Target, a DUF5655 domain-containing protein: MSEELSDFFALPPFKADEALVKLRRDLRELKPLAEKGTGELVRFEWKGLPVIELSLQAGDKPALAVSLAKKPSQRPDWLKQTLSSSADVRKWLDELKRSLKRWDDED

Starting antibody Fv: VH: EVQLVESGGGLVQPGRSLRLSCAASGFTFGDYSMHWVRQVPGKGLEWVSGINEFSDYTGYVKSVKGRFTISRDNAKNSLYLQMNSLRAEDTALYYCVKIDFWAVRDDDFGSWGQGTLVTVSS VL: DIQMTQSPSTLSASVGDRVTITCRASQSDYSGVAWYQQKPGKAPKFLIYKDSDLQRGTPSRFSGSGDGTEFSLTISSLQPDDFATYYCLEDGESYLTFGQGTKVEIK

The predicted pose of the binder on its target:
């Protein structure tokens, strides 16, 4: 029973580099976001204003370093997080979608 | 339009093998994880196997582990299930299922194919 | 053993009724619950994911909720097209766990 549950709940290891590839693909399709730059720091703009920064976290642990603007501006206040699981990314995406809706409503 | 079309089912004797295929169209196949889910007619569904878009993770329900192999060919937009050492309890309608765990694009969690019937009988 | 237990097994209702189907996880999950609909001889169709998010194309009369162990699907005003079997599912990234189903029949 417990061994079967352990196997059943054994999630694949989080591969931050693959998650970044997938996240970039998802964000490119999420209007009106536009990807900017091609370096290690991945950036997205909302209507010309910086709102997202993504990078692989330095070090041995597989993680994404993500920043989300509290609101769009030329120099926004950033909400910074470290994402270490696919579930962490899912929660961050929920916050992003709420932000996009809020920004669209206020615009 | 998302389409998932399964094929390769049939009537086989216990101990034999079948290979199921799922042809995908209407979306970027390489962006999504894919699953096989089976259903005994008139019953509920059972997850059988899954594979991520990078093909570096695969999973199987305990009853098929070691007998079934999931694979994909992203260049051909195709998902496969190699089923070896088939048993009577493997008799079911097998569905190809597209799932996006993050489901951020277009409010689209996933889609199902129409199923292909596998009957394992003496 | 991880199980999703639905109730009721069968529900008789009339067009226009408000119906609620519940699903209980044997343990708390971190992923979320999805709901799908299936009619005889037809492929299943996702309705709800992440407890309460509508799948593209799901009519607004469908809603979902959950508290981590108890989950519900509600149809606010039953339509003729809604007579079907409904299943809950835990959406683990590397596996799926299905409920046994609830058949909604015409009264």
């Amino acid at each position: 029973m417990s061994e079967e549950l352990s196997d059943f709940f054994a999630l694949p290891p989080f591969k931050a580099d693959e998650a970044l590839v997938k996240l970039r693909r998802d964000l490119r399709e999420l209007k009106p976001l536009a990807e900017k730059g091609t370096g290690e720091l991945v950036r997205f703009e909302w209507k010309g204003l910086p709102v997202i920064e993504l990078s692989l976290q330095a070090g041995d642990k597989p993680a994404l370093a993500v920043s989300l603007a509290k609101k769009p501006s030329q120099r926004p206040d950033w909400l910074k997080q470290t994402l270490s699981s696919s579930a962490d990314v899912r929660k961050w995406l929920d916050e992003l979608k709420r932000s996009l809706k809020r920004w669209d409503d206020e615009d | 339009e998302v389409q998932l079309v399964e094929s390769g089912g049939g009537l086989v004797q216990p101990g034999r093998s079948l290979r199921l295929s799922c042809a995908a169209s209407g979306f970027t196949f390489g962006d999504y994880s894919m699953h096989w889910v089976r259903q005994v007619p008139g019953k509920g569904l059972e997850w059988v196997s899954g594979i991520n878009e990078f093909s570096d993770y695969t999973g199987y329900v305990k009853s098929v582990k070691g007998r079934f192999t999931i694979s994909r060919d992203n260049a051909k937009n195709s998902l496969y299930l190699q089923m070896n050492s088939l048993r009577a309890e493997d008799t079911a309608l097998y569905y190809c299922v597209k799932i996006d765990f993050w489901a951020v694009r277009d409010d689209d969690f996933g889609s199902w194919g129409q199923g292909t019937l596998v009957t394992v009988s003496s | 053993d991880i199980q999703m237990t639905q109730s009721p097994s069968t529900l008789s209702a009339s067009v226009g009724d408000r119906v609620t189907i519940t699903c209980r996880a044997s343990q708390s999950d971190y992923s979320g619950v999805a709901w799908y609909q299936q009619k005889p001889g037809k492929a299943p169709k996702f309705l709800i994911y992440k407890d309460s998010d509508l799948q593209r194309g799901t009519p607004s009369r469908f809603s979902g909720s959950g508290d981590g162990t108890e989950f519900s699907l509600t149809i606010s005003s039953l339509q003729p097209d809604d007579f079907a079997t409904y299943y809950c599912l835990e959406d683990g990234e590397s596996y799926l766990t299905f409920g046994q189903g609830t058949k909604v029949e015409i009264k």

The site was mostly helical. Target residues 18–29 and 86–97 offered hydrophobic side chains among many charges, with a loop around P12 alongside. The antibody's third heavy-chain loop, CDR-H3, bridged the helical stretches.

Antibody residues carry H: or L: for heavy or light chain and are numbered sequentially along each; target residues have no prefix. All structures and outcomes here were predicted by computer, and no binding was measured.

## Round 1

The first mutations were H:D31A + L:K50D + L:E90Y. H:D31 formed a salt bridge with R25, L:K50 formed one with D94 near R90, and L:E90 had no steady contact. The predicted hold on the target became far looser. The model could not place the variant reliably, plausibly because both charge pairs were removed.

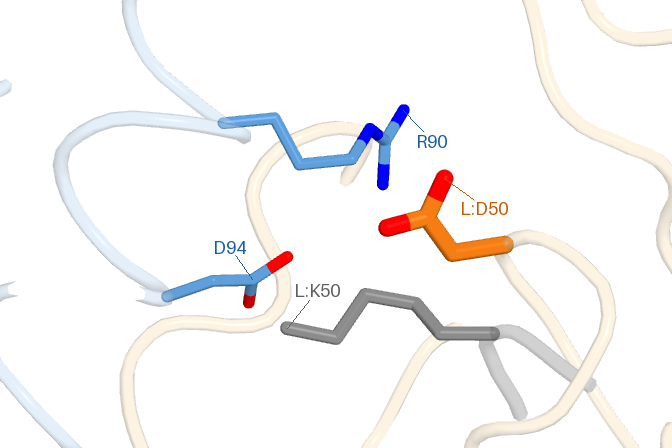
L:K50D beside R90 and D94, with the old side chain gray, the new one orange and target residues blue. Dashes in these pictures mark polar contacts in a single prediction; the text goes by what most predictions agree on, which may be fewer bonds.

## Round 2

Next came H:D31L + H:F109L + L:D91N. H:D31 paired with R25 and L:D91 with R90, while H:F109 grazed R90. With these applied, binding was expected to weaken greatly. No dependable pose emerged. Neutralizing acids that faced arginines was a likely cost.

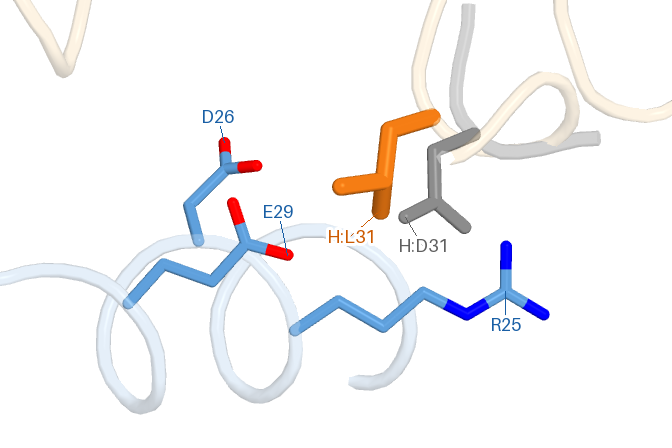
H:D31L with R25, D26 and E29.

## Round 3

In H:F54L + H:D107T + L:E93R, the original residues lay against E18 and V21, paired with K97, and hydrogen-bonded to S86, respectively. Against the running best, the variant lost heavily on predicted affinity. Its position was uncertain, and the lost ring, lost salt bridge and reversed charge were all possible causes.

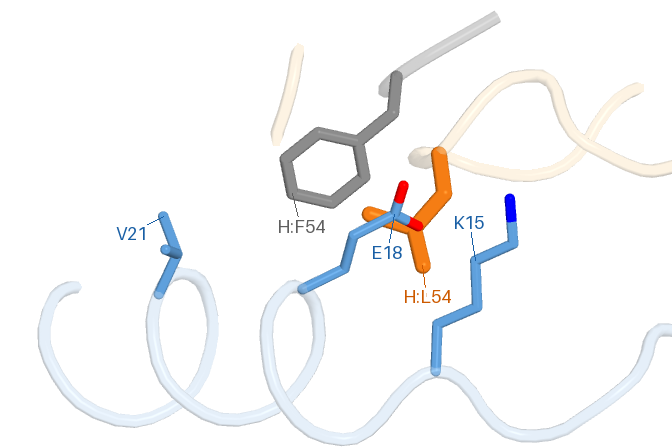
H:F54L, laid onto the earlier pose, with K15, E18 and V21.

## Round 4

This round tried H:Y57R + H:F101P + L:Q27R. H:Y57 rested on P12, and L:Q27 had no stable partner. H:F101 lay against S86 and R90, with a backbone hydrogen bond to R90. On this prediction, binding would be much weaker. The complex was poorly defined. Proline lacks an amide hydrogen and restricts the backbone, so it may have distorted CDR-H3.

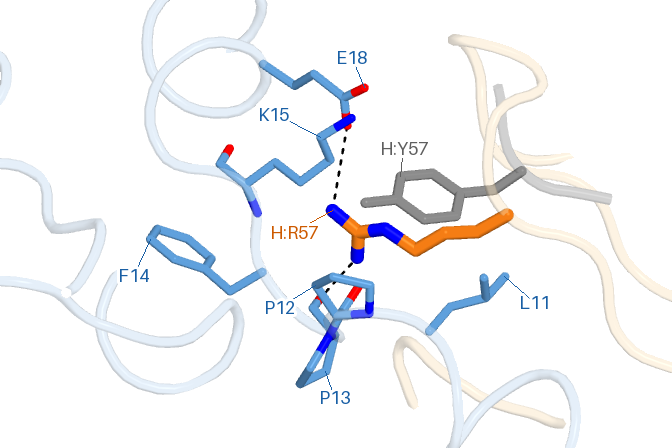
H:Y57R beside target residues L11 to K15 and E18.

## Round 5

The mutations were H:W102D + H:V104Y + L:S94M. H:W102 sat among A19, K22, L23, V89, R90 and L93 and hydrogen-bonded to S86. H:V104 touched D26, L30, L93 and K97, and L:S94 touched P12. The modeled combination appeared to impair binding severely. No trustworthy pose remained. Putting a small acid into a largely hydrophobic pocket was the most obvious suspect.

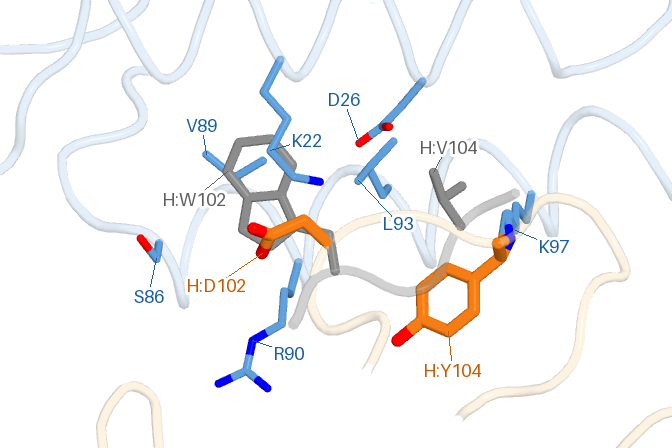
H:W102D + H:V104Y among K22, D26, S86, V89, R90, L93 and K97.

## Round 6

H:F54H + H:F101L + H:R105Y replaced the rings beside E18 and R90, and an arginine that touched E29 and paired with D26. Afterward, predicted affinity was far lower. The model found no convincing placement, perhaps because ring contacts and a salt bridge were disturbed together.

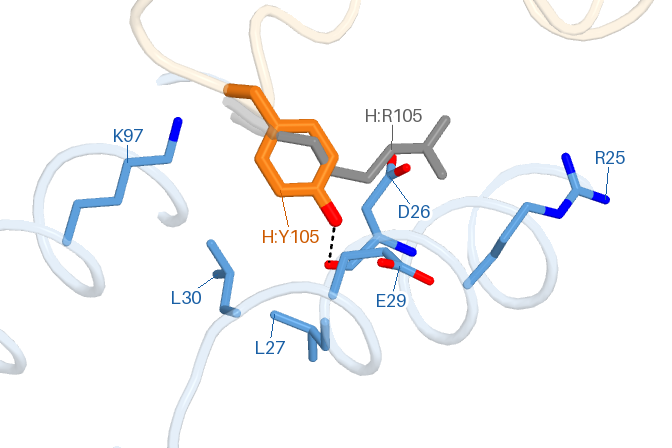
H:R105Y near R25, D26, E29, L30 and K97.

## Round 7

The change was H:S55V + H:F109Y + L:S31I. H:S55 had no steady contact, H:F109 brushed R90, and L:S31 bonded to R90 through its backbone. The predicted hold was tighter, and this became the running best.

L:I31 kept the backbone bond, while H:V55 and H:Y109 had no steady partners. Elsewhere, H:E53 gained a salt bridge with R25 and L:D91 lost its bridge with R90. These contacts did not clearly explain the gain.

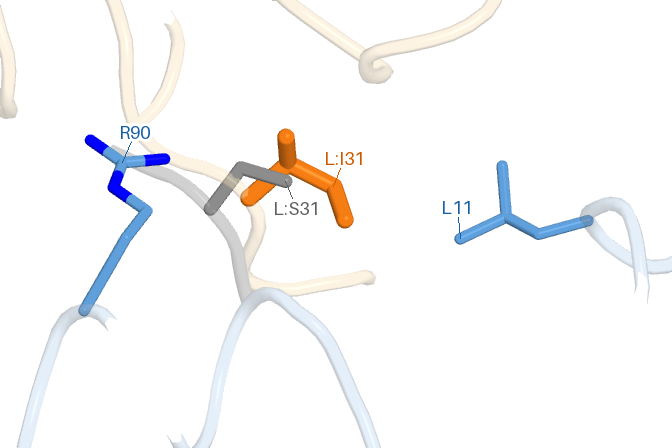
L:S31I with L11 and R90.

## Round 8

Next was H:E53D + H:W102F + H:V104I. H:E53 paired with K22 and R25, H:W102 filled its pocket, and H:V104 touched D26, L30 and L93. With these applied, binding was expected to weaken sharply. No reliable pose was found. The shorter aspartate may have missed its partners, and phenylalanine lacked tryptophan's bulk and hydrogen-bond donor.

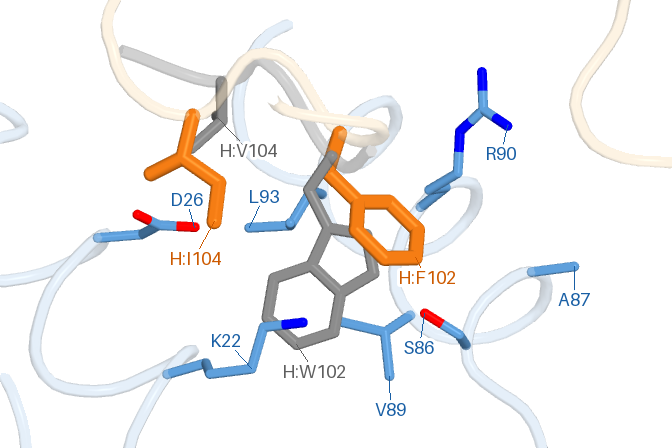
H:W102F + H:V104I, laid onto the earlier pose, with K22, D26, S86, V89, R90 and L93.

## Round 9

H:D31E + H:W102Y + H:V104I altered the acid facing R25, the pocket tryptophan and the valine beside L30 and L93. The variant roughly tied the running best on predicted affinity and was not kept.

H:E31 preserved the salt bridge, and H:I104 also reached K97. H:Y102 touched K22, V89 and L93 but lost the other pocket contacts and the S86 bonds. Since H:V104I was tolerated here, round 8's loss more likely involved H:E53D or H:W102F.

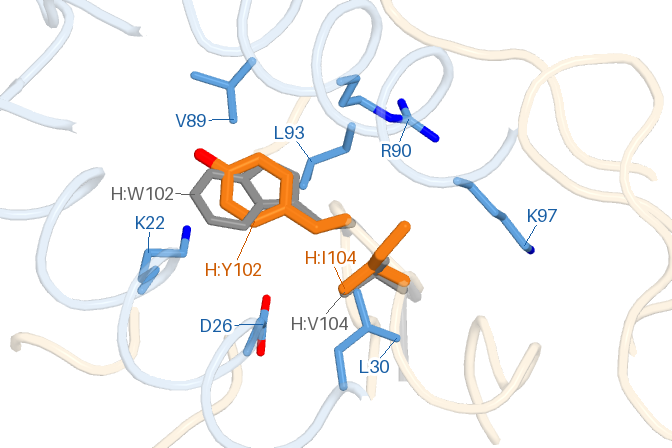
H:W102Y + H:V104I with K22, D26, L30, V89, R90, L93 and K97.

## Round 10

The set was H:E53L + H:F54I + L:E93S. Both glutamates paired with K22; H:E53 also bridged to R25, and L:E93 bonded to S86. H:F54 touched E18, V21 and K22. On this prediction, binding would be far weaker. The pose was unresolved, possibly because K22 lost these acidic partners along with the neighboring ring.

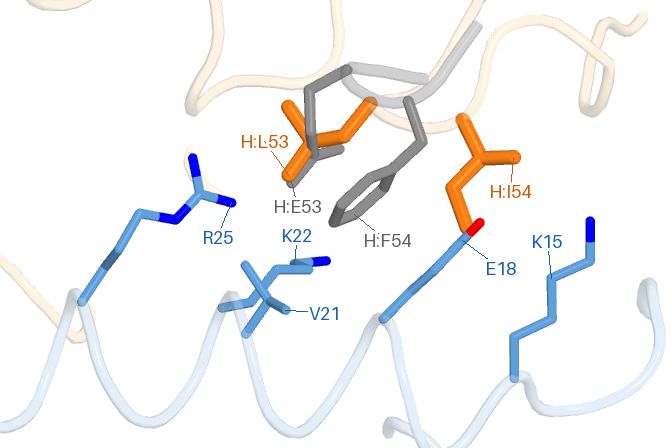
H:E53L + H:F54I, laid onto the earlier pose, with K15, E18, V21, K22 and R25.

## Round 11

This round applied H:G30R + H:D56K + H:Y57E. H:G30 skimmed R25, H:D56 paired with K15 near E18, and H:Y57 rested on P12. The modeled mutations appeared to impair binding.

The pose shifted. H:K56 had no steady contact, although H:E57 took over the K15 salt bridge and CDR-H3 gained bonds to K97. H:R30 sat close to R25, and that repulsion, with H:F54 leaving V21, may have outweighed the gains.

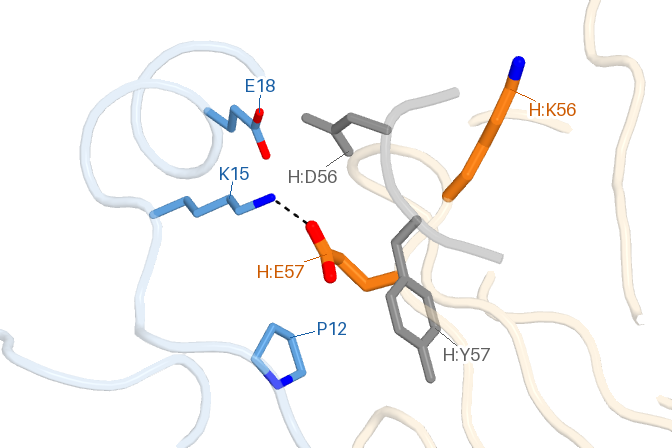
H:D56K + H:Y57E with P12, K15 and E18.

## Round 12

H:F54H + H:F101Q + L:E93H changed the ring beside E18, V21 and K22, the ring against S86 and R90, and an acid paired with K22. Afterward, computed affinity was much lower. The variant could not be placed with confidence. More polar replacements probably covered those surfaces less well, and a salt bridge was given up too.

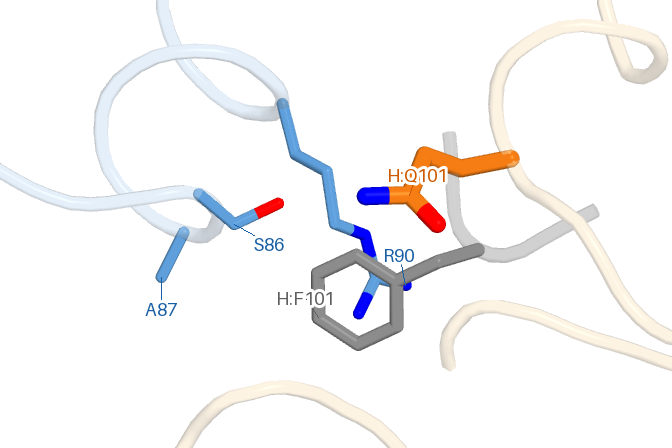
H:F101Q, laid onto the earlier pose, with S86, A87 and R90.

## Round 13

The change was H:E53I + H:F101L + L:I31Y. H:E53 paired with K22 and R25, while H:F101 and L:I31 made backbone bonds to R90. The predicted hold was far looser.

In a shifted pose, H:I53 touched K22 without salt bridges, and H:L101 only grazed S86 and R90, losing its backbone bond. L:Y31 kept its bond and leaned against R90, which apparently could not compensate.

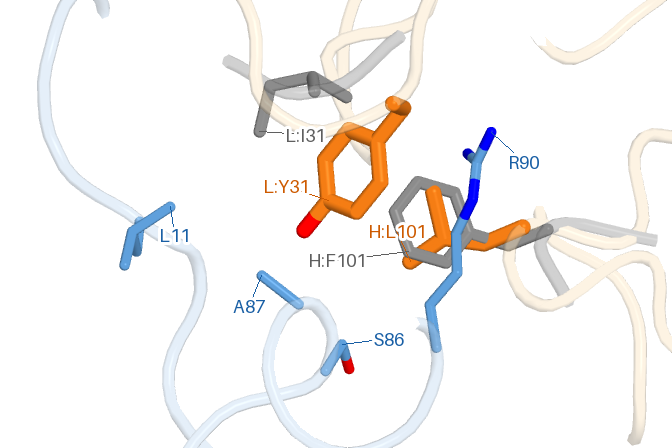
L:I31Y + H:F101L with L11, S86, A87 and R90.

## Round 14

Next came H:N52L + H:F101Y + L:S94P. H:N52 brushed E18, H:F101 lay against S86 and R90, and L:S94 had touched P12. With these applied, binding was expected to strengthen, making this the running best.

The pose shifted. H:Y101 kept the ring's contacts and added A87, while H:L52 had no steady partner and L:P94 grazed target residue L5. H:D31 and H:Y32 met K22, and H:E53 exchanged its salt bridges for a hydrogen bond to S86. The tyrosine's wider contact may have helped, but its effect could not be separated from the rearrangement.

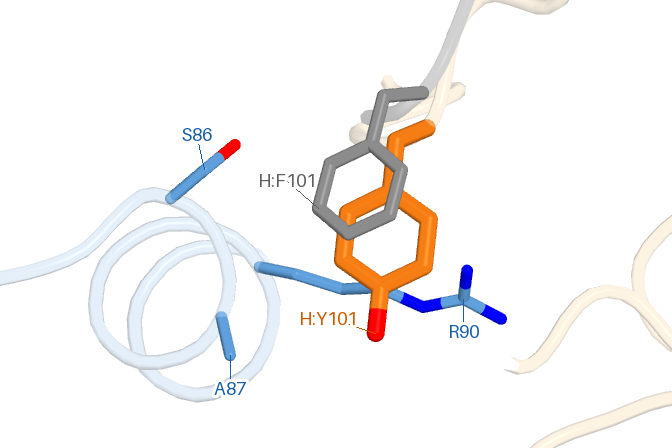
H:F101Y with S86, A87 and R90.

## Round 15

The mutations were L:G32R + L:P94Y + L:Y95R. L:G32 had no steady contact, while L:P94 and L:Y95 only brushed target residues L5 and E3. The variant won on predicted affinity and became the running best.

L:R32 lay along R90 and formed a salt bridge with D94, a plausible source of the gain despite the nearby like charge. L:Y94 grazed L11, and L:R95 had no stable partner. Elsewhere, L:Y30 reached K91 and H:E53 lost its S86 bond.

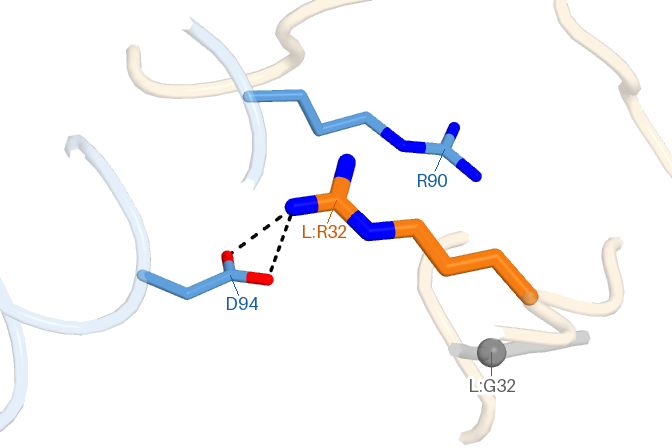
L:G32R with R90 and D94.

## Round 16

In H:Y57K + H:Y101L + L:E93M, the old residues touched L11, the S86–A87–R90 surface, and A87, respectively. On this prediction, binding would be weaker.

H:K57 and L:M93 retained their contacts. H:L101 kept the backbone bond but lost the ring's packing, and H:V104 came away from K97. As in round 13, leucine seemed unable to cover this surface.

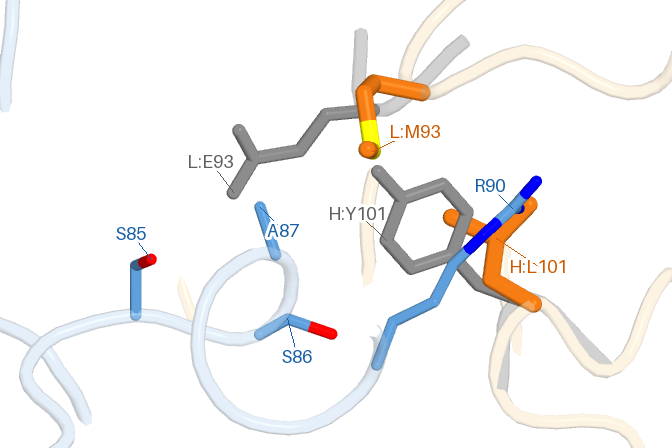
H:Y101L + L:E93M with S85, S86, A87 and R90.

## Round 17

This round tried H:F54G + H:V104I + H:R105L. H:F54 now sat among F14, E18, A19 and K22, with a backbone bond to K15. H:V104 touched D26, L30, L93 and K97, and H:R105 paired with D26. The modeled set appeared to impair binding greatly.

The pose shifted, and H:G54 merely grazed K15. H:L105 touched E29 and L30 but could not pair with D26, while H:I104 stayed well seated and reached L27. The missing ring and salt bridge were the likelier causes.

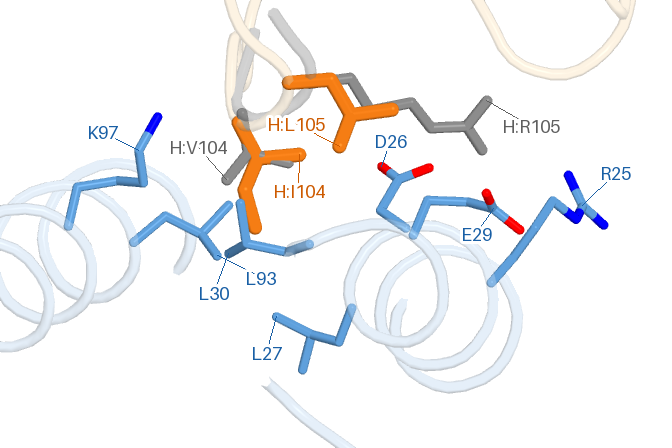
H:V104I + H:R105L with R25, D26, L27, E29, L30, L93 and K97.

## What the predictions favored

The best design came from round 15, with a confidently modeled interface and far stronger predicted binding than the start. It carried H:N52L + H:S55V + H:F101Y + H:F109Y + L:S31I + L:G32R + L:S94Y + L:Y95R.

Final sequence: VH: EVQLVESGGGLVQPGRSLRLSCAASGFTFGDYSMHWVRQVPGKGLEWVSGILEFVDYTGYVKSVKGRFTISRDNAKNSLYLQMNSLRAEDTALYYCVKIDYWAVRDDDYGSWGQGTLVTVSS VL: DIQMTQSPSTLSASVGDRVTITCRASQSDYIRVAWYQQKPGKAPKFLIYKDSDLQRGTPSRFSGSGDGTEFSLTISSLQPDDFATYYCLEDGEYRLTFGQGTKVEIK

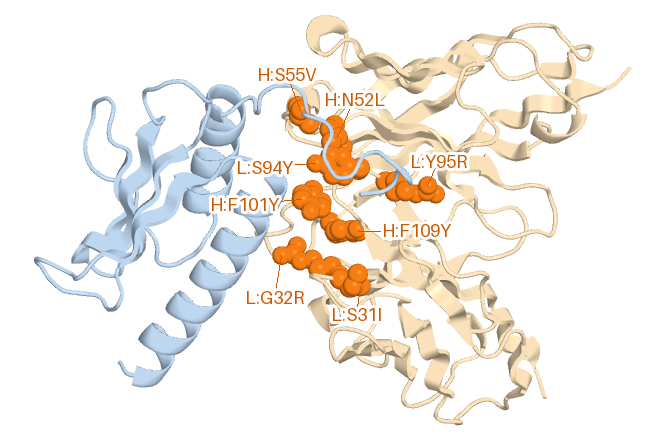
The final complex, with the target pale blue, the binder pale orange and the side chains that differ from the start as orange spheres.

No mutation was tested alone, so these preferences remain inferences. The predictions favored a CDR-H3 core with a large aromatic at H:102 against L23, V89 and L93: tryptophan, or possibly tyrosine. They also favored tyrosine or phenylalanine at H:101 against S86 and R90, and valine or isoleucine at H:104 beside L30. In CDR-H2, phenylalanine at H:54 covered the patch around E18 and K22.

Around that core, the favored design matched the target's charges. Acids at H:31, H:56, H:100, H:106 and L:91 faced R25, K15, K22, K97 and R90, respectively. H:R105 faced D26, while L:R32 and L:K50 faced D94.

The predictions argued against removing the rings at H:54, H:101 or H:102, neutralizing or reversing paired charges, and adding a positive charge at H:30 beside R25.